User: The target is a thiol-disulfide isomerase or thioredoxin from Weeksellaceae.

Target sequence: MKKIISVLILFIGLNSFAQKAPEVMKTEFPTKALQDKVVDSKGNSLTIEKALSKYKGKIIVLDIWATWCGDCITNMPALKNLHQNNPDVVFFYLSMDKTEEAWKNGIEKYKIEGEHFFLGNNWKGEFGTNIDLNWIPRYLVLDKKGKIADYYSVKADDPKVQTTIDILRNK

Starting minibinder: DDDDDDDDDADRIIRAAQRLADVREQRRRNRAQGQGDDLDREIQELRQELQQLLRKNPRYPPAIFKLLFQ

Folding the sequences together gives this model.
């Protein structure tokens, strides 16, 4: 039996994981998160709001990742399977790479299909702060109106992700 | 029609399905670590809640929830 260590881990384990889900699951992006900036594949700077507005009317899987993120890379087969099974869904990638060069090289190396934007390694910027960003990979699922239907998932093969997409598709 | 007025029911169905997925995953982790808990009852209650919502909302085929009822 795990004596004192089990008691400490159980007590700390309720509150100690860095990837702990937030207590409040947001259903809309705060304005400050939407006002943060990204760079698109053509090198243009735009707000996250403007980037997302291109896909209004579509279900969106928003994927926050980086080339240096081992768990993100390990999750790639599940992510590609999710994309293949949902051709009606926009896969919207926000990279937390340090440089645009690393970002573009990663897209080519891992052959990641979808809509790609560079956020940069800014965990405490307006976007990261206002979506409770504490771990990557991070997935959000947005409905056709841009509202958040799945606020916090960390695996592409979590049944929560596909089930949320299916509910939204039938809405 | 109340089935299509529906942001409320869709939101309830989403939350119930997501809670069920999360509790099932927690039970799996607990069992892998040899920890006992009473999550079977919560899972059954969530399944019943979701099934009741789905009976009132036939636009959501039960097959899309199959992973949550395994």
């Amino acid at each position: 039996m795990k004596k004192i260590i089990s008691v400490l881990i159980l007590f700390i384990g309720l509150n100690s994981f860095a990837q702990k889900a937030p207590e409040v699951m947001k259903t809309e992006f705060p304005t400050k998160a939407l006002q943060d900036k990204v760079v698109d594949s053509k090198g243009n700077s735009l707000t996250i709001e403007k980037a997302l507005s291109k896909y209004k009317g579509k279900i969106i899987v928003l994927d926050i990742w980086a080339t240096w993120c081992g768990d993100c890379i390990t999750n790639m087969p599940a992510l590609k399977n999710l994309h293949q099974n949902n051709p009606d869904v926009v896969f919207f990638y926000l990279s937390m790479d340090k440089t645009e060069e690393a970002w573009k090289n990663g897209i080519e190396k891992y052959k990641i299909e979808g809509e790609h934007f560079f956020l940069g390694n800014n965990w405490k910027g307006e976007f990261g702060t206002n979506i409770d960003l504490n771990w990557i990979p991070r997935y959000l699922v947005l409905d056709k109106k841009g509202k958040i239907a799945d606020y916090y998932s960390v695996k592409a093969d979590d049944p929560k992700v596909q089930t949320t997409i299916d509910i939204l598709r039938n809405k | 029609d109340d089935d299509d007025d529906d942001d409320d029911d869709a939101d309830r169905i989403i939350r119930a399905a997501q809670r069920l997925a999360d509790v099932r995953e927690q039970r799996r982790r607990n069992r892998a670590q040899g920890q006992g808990d009473d999550l079977d009852r919560e899972i059954q209650e969530l399944r019943q809640e979701l099934q009741q919502l789905l009976r009132k909302n036939p636009r959501y085929p039960p097959a899309i929830f199959k992973l949550l009822f395994q």

All structures and binding outcomes here are computed predictions, with no experimental measurement behind them.

The first step mutates the binder with R15Q/I64V. What happens?

Advisor: The modelled interface deteriorates sharply, leaving no reliable binding pose. Ile64, in the binder's third helix, lies against target Asp166 and Ile167, while Arg15 in the first helix has no lasting contact. Shortening Ile64 may loosen that packing, but the two mutations cannot be separated.

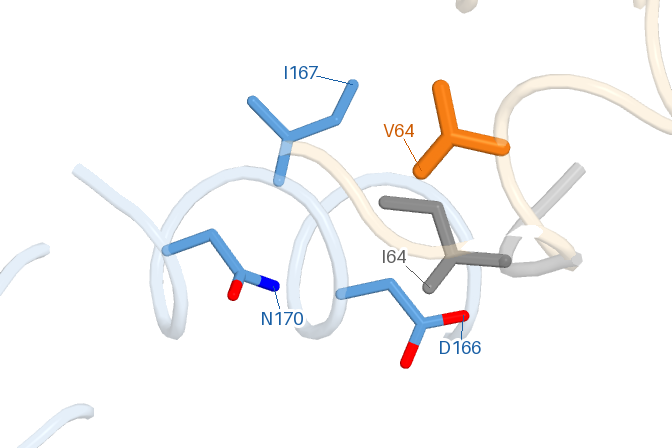
I64V near target Asp166, Ile167 and Asn170, with the old side chain gray, the new one orange and target residues blue. Throughout, dashed lines are the polar contacts of just the one model drawn; a bond that most other predictions lack is treated as absent in the text.

User: What about Q18L/E25R?

Advisor: This pair is expected to reduce affinity greatly, and no credible pose emerges. In the binder's first helix, Gln18 hydrogen-bonds to target Thr164 and the Ala149 backbone and rests against Lys160. Leucine cannot make those bonds. Binder Glu25 has no stable contact, but arginine there reverses a charge, so either mutation could be responsible. The starting design stays.

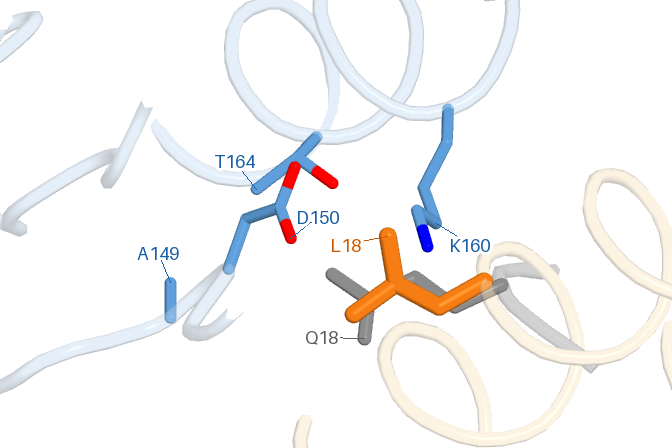
Q18L laid onto the earlier pose, with target Ala149, Asp150, Lys160 and Thr164.

User: And R59K/P61A, in the third helix?

Advisor: The modelled interface improves, making this the current lead. Lys59 keeps arginine's hydrogen bond to the target's Asn170 backbone but no longer leans on Lys171. Ala61 gives up proline's faint touch on Asn170. Binder Ile14 now reaches target Leu168, and Ala63 meets Asp166 and Ile167, while binder Phe65 leaves Thr163 and Ile167, and Ile64 leaves Asp166. The helix may be settling differently, through either mutation or both.

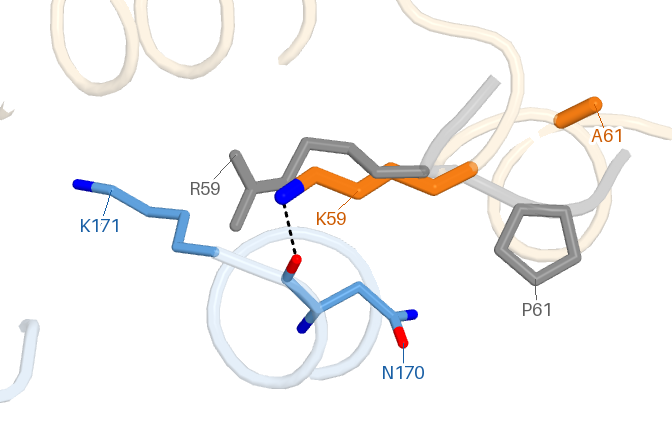
R59K/P61A beside target Asn170 and Lys171.

User: How does Q18E/D22S do?

Advisor: Predicted affinity falls steeply, and the binder cannot be placed with confidence. Both positions face target Lys160. Serine removes binder Asp22's salt bridge to it, while glutamate lacks Gln18's amide hydrogen-bond donor and brings negative charge near target Asp150. Either could matter.

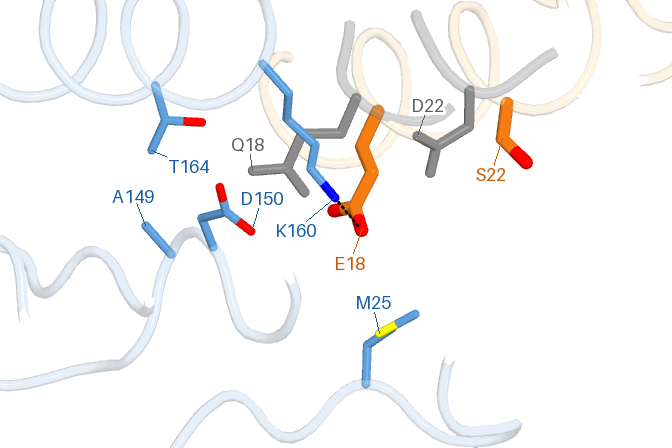
Q18E/D22S with target Met25, Ala149, Asp150, Lys160 and Thr164.

User: What does D11Q/Y60W do?

Advisor: The modelled interface deteriorates badly, with no dependable pose. Binder Tyr60 lies across target Ile167, Asn170 and Lys171, where the larger tryptophan may fit poorly. Binder Asp11 only grazes Lys171, though glutamine removes a charge that could attract it.

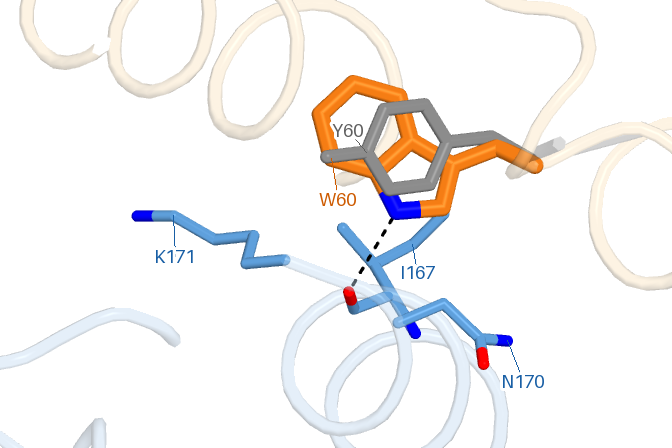
Y60W with target Ile167, Asn170 and Lys171.

User: Suppose the only mutation is I13V.

Advisor: A large loss of affinity is expected, and the pose becomes uncertain. Ile13, in the binder's first helix, contacts target Ile167. Valine is just one carbon smaller, which suggests that close packing matters here, against the target or within the binder.

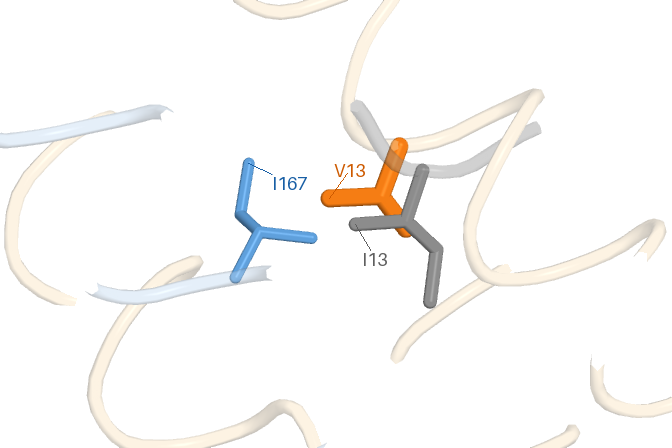
I13V next to target Ile167.

User: And D22K?

Advisor: This is expected to reduce affinity drastically, with no trustworthy pose. Binder Asp22 sits near the like-charged target Asp158 but forms a salt bridge with Lys160. Lysine would put two positive charges together, so the bridge apparently outweighs any relief near Asp158.

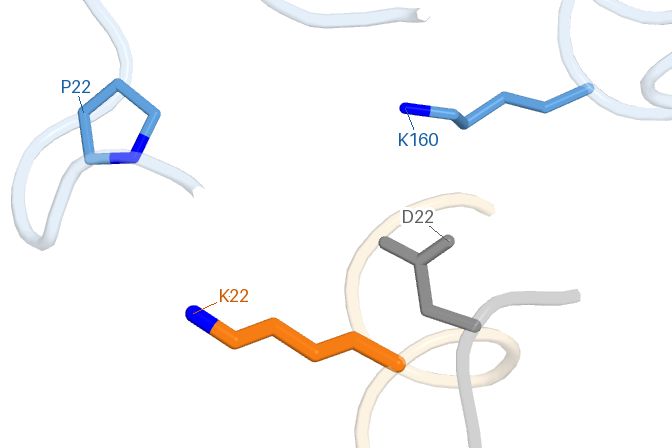
D22K with target Pro22 and Lys160.

User: What comes of A21Y/Q35R?

Advisor: The pair is expected to enhance affinity and joins the current lead. Binder Ala21 hardly reaches target Lys160, whereas tyrosine rests on both Pro159 and Lys160. An aromatic ring suits a proline ring and the hydrocarbon stem of lysine. Position 35, in a binder loop, makes no lasting contact either way, so Tyr21 is the likelier cause, though it is not tested alone.

Elsewhere, binder Ile14 gains target Thr164 and Leu67 gains Pro159, while Ala63 loses its packing. Binder Asp22 is no longer close to target Asp158, but Asp11 approaches the like-charged Asp143.

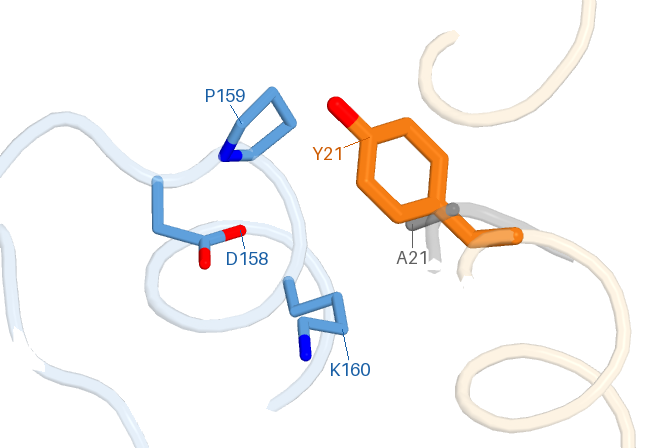
A21Y with target Asp158, Pro159 and Lys160.

User: How about I14K/D22S?

Advisor: The modelled interface deteriorates severely, and no convincing pose remains. Binder Ile14 nestles among target Ala149, Thr164, Ile167 and Leu168, a largely nonpolar patch where burying lysine's charge is probably costly. Ser22 also forfeits the Lys160 salt bridge, so there are two plausible causes.

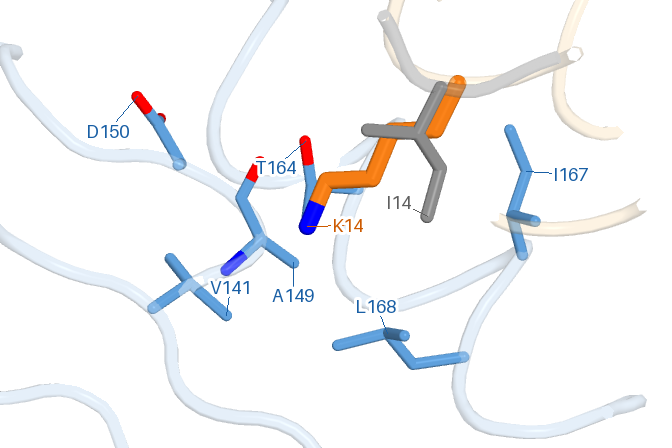
I14K laid onto the earlier pose, with target Val141, Ala149, Asp150, Thr164, Ile167 and Leu168.

User: What happens with I14V/K59T?

Advisor: Expected affinity drops a long way, again without a reliable pose. Valine stays hydrophobic but would fill less of Ile14's patch, and threonine may be too short to replace binder Lys59's hydrogen bond to the target's Asn170 backbone. Their effects cannot be told apart.

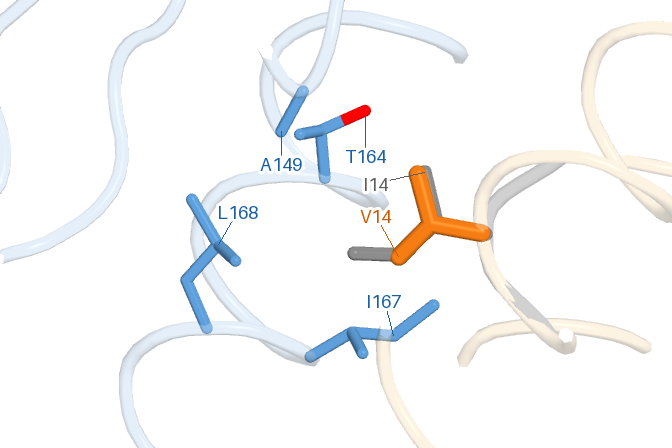
I14V among target Ala149, Thr164, Ile167 and Leu168.

User: And I14T/Y21R?

Advisor: The modelled interface deteriorates greatly, and the binder finds no clear position. Threonine puts a smaller, polar side chain into the same patch, while arginine replaces binder Tyr21's ring with a positive charge beside target Lys160. Every replacement of Ile14 so far accompanies a large predicted loss, although always with a second mutation.

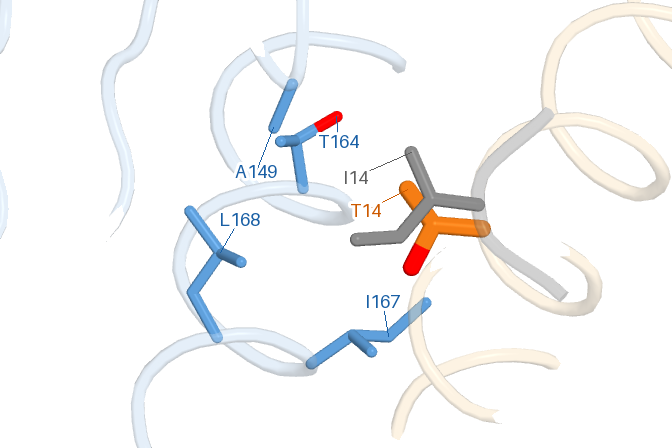
I14T laid onto the earlier pose, with target Ala149, Thr164, Ile167 and Leu168.

User: What is the effect of D37R/Q51R?

Advisor: Predicted affinity is essentially unchanged, and the current lead stays. Neither binder position 37, in a loop, nor 51, in the second helix, holds a target contact before or after. Some contacts elsewhere trade off: binder Tyr21 gains a hydrogen bond to target Thr163, for example, while Leu67 loses Pro159 and Thr163.

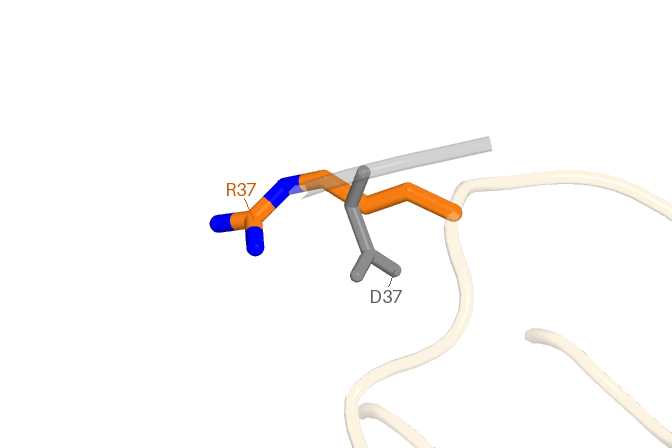
D37R, with no target residue near enough to draw.

User: How does Y60F/Q70P fare?

Advisor: It is expected to reduce affinity. Phenylalanine keeps binder Tyr60's contacts with target Ile167 and Asn170, but Pro70, at the binder's end, loses glutamine's contact with Pro159. That loss could explain the result, though tyrosine's missing hydroxyl may also count.

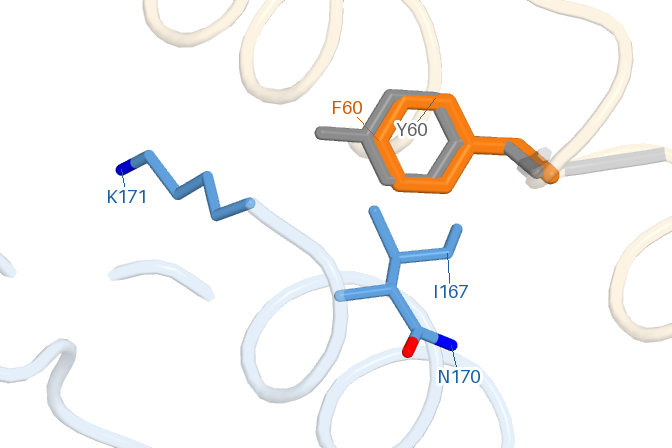
Y60F with target Ile167, Asn170 and Lys171.

User: What about Y60N by itself?

Advisor: The modelled interface deteriorates. Binder Asn60 still touches target Ile167 and makes a hydrogen bond to Asn170. Binder Tyr21 also bonds to Thr163, but Asp22 loses its packing against target Lys160, and Leu67 leaves Pro159. The new polar contacts apparently do not make up for tyrosine's broad surface.

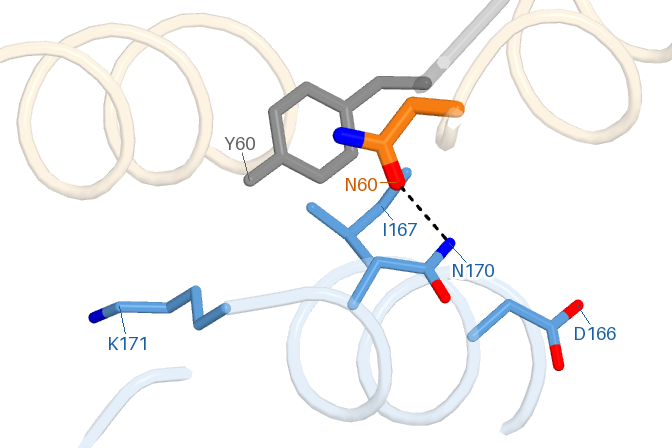
Y60N with target Asp166, Ile167, Asn170 and Lys171.

User: And Y60F/L67K?

Advisor: This step is expected to reduce affinity sharply. Binder Phe60 still covers target Ile167 and Asn170, and adds Lys171. However, binder Leu67 fits against target Pro159, Lys160 and Thr163, whereas lysine only skims Gln162, Thr163 and Asp166. The predicted loss exceeds that of Y60F/Q70P, which suggests that position 67 needs hydrophobic packing.

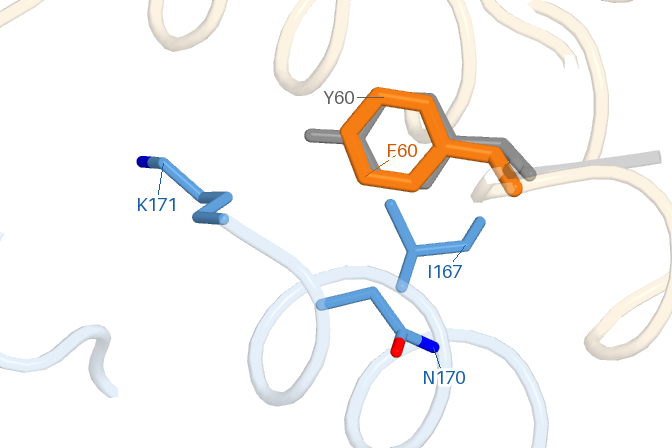
Y60F beside target Ile167, Asn170 and Lys171.

User: What does Q18E/A63I give?

Advisor: The modelled interface deteriorates, and the pose shifts. Binder Glu18 forms a salt bridge with target Lys160 but loses glutamine's hydrogen bonds to Ala149 and Thr164. Ile63 presses on target Asp166 and Ile167, which alanine only brushes. Binder Arg15 now bonds to the Ala149 backbone, but Ile14 loses Ala149, and Asp11 loses its salt bridge with target Lys171. The new contacts seem to come at the expense of established ones.

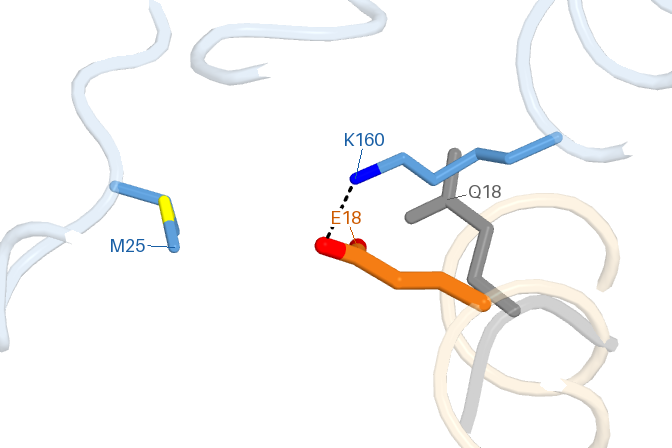
Q18E with target Met25 and Lys160, the old binder laid onto the new pose.

User: What about Q18L alone?

Advisor: It is expected to enhance affinity and becomes the current lead. Binder Leu18 gives up the hydrogen bonds to target Ala149 and Thr164 and lies against Asp150 and Lys160, while binder Ile64 regains Ile167. Those bonds are apparently dispensable here, perhaps because nonpolar packing repays their loss. The earlier Q18L/E25R result may therefore reflect Arg25, or the absence of mutations adopted since.

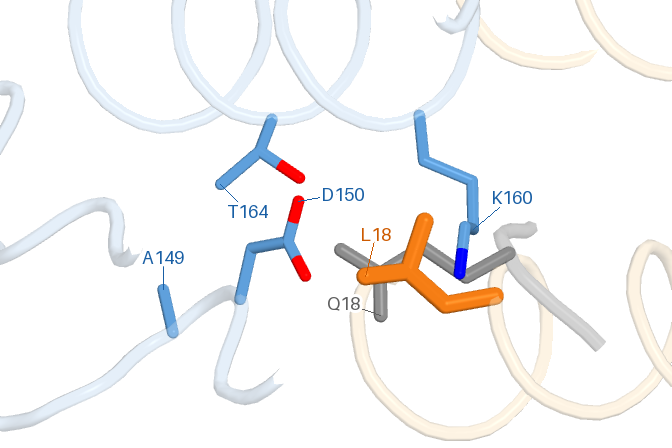
Q18L with target Ala149, Asp150, Lys160 and Thr164.

User: Which design comes out best overall?

Advisor: The one carrying Q18L/A21Y/Q35R/R59K/P61A. Its modelled interface is confident and greatly improved over the start.

Final sequence: DDDDDDDDDADRIIRAALRLYDVREQRRRNRAQGRGDDLDREIQELRQELQQLLRKNPKYAPAIFKLLFQ

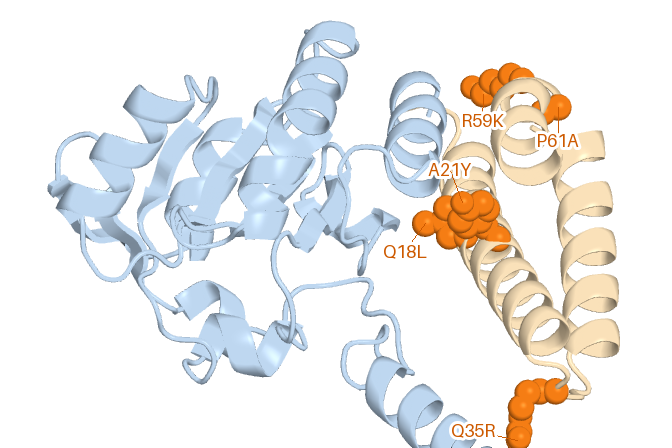
The final complex, with the target pale blue, the binder pale orange and side chains that differ from the start as orange spheres.

User: What does this target want from a binder?

Advisor: The predictions favor hydrophobic coverage of the target helix running from Pro159 to Asn170, supplied by the binder's first and third helices. At one end, they favor Leu18 against target Asp150 and Lys160, with Tyr21 and Leu67 over Pro159 and Lys160. Around target Ile167, they favor isoleucine at binder positions 13, 14 and 64, and tyrosine at 60.

Polar contacts flank this packing: binder Asp22 pairs with target Lys160, Asp11 pairs with Lys171, and Lys59 bonds to the Asn170 backbone. Binder positions 37 and 51 appear tolerant of change.

The predictions argue against shortening the isoleucines, putting charge at 14, 18, 21 or 67, removing the acid at 22, or replacing Tyr60. The evidence is most direct at 13, 22 and 60 and for leucine at 18, where single mutations isolate the effect; the rest is inferred from pairs.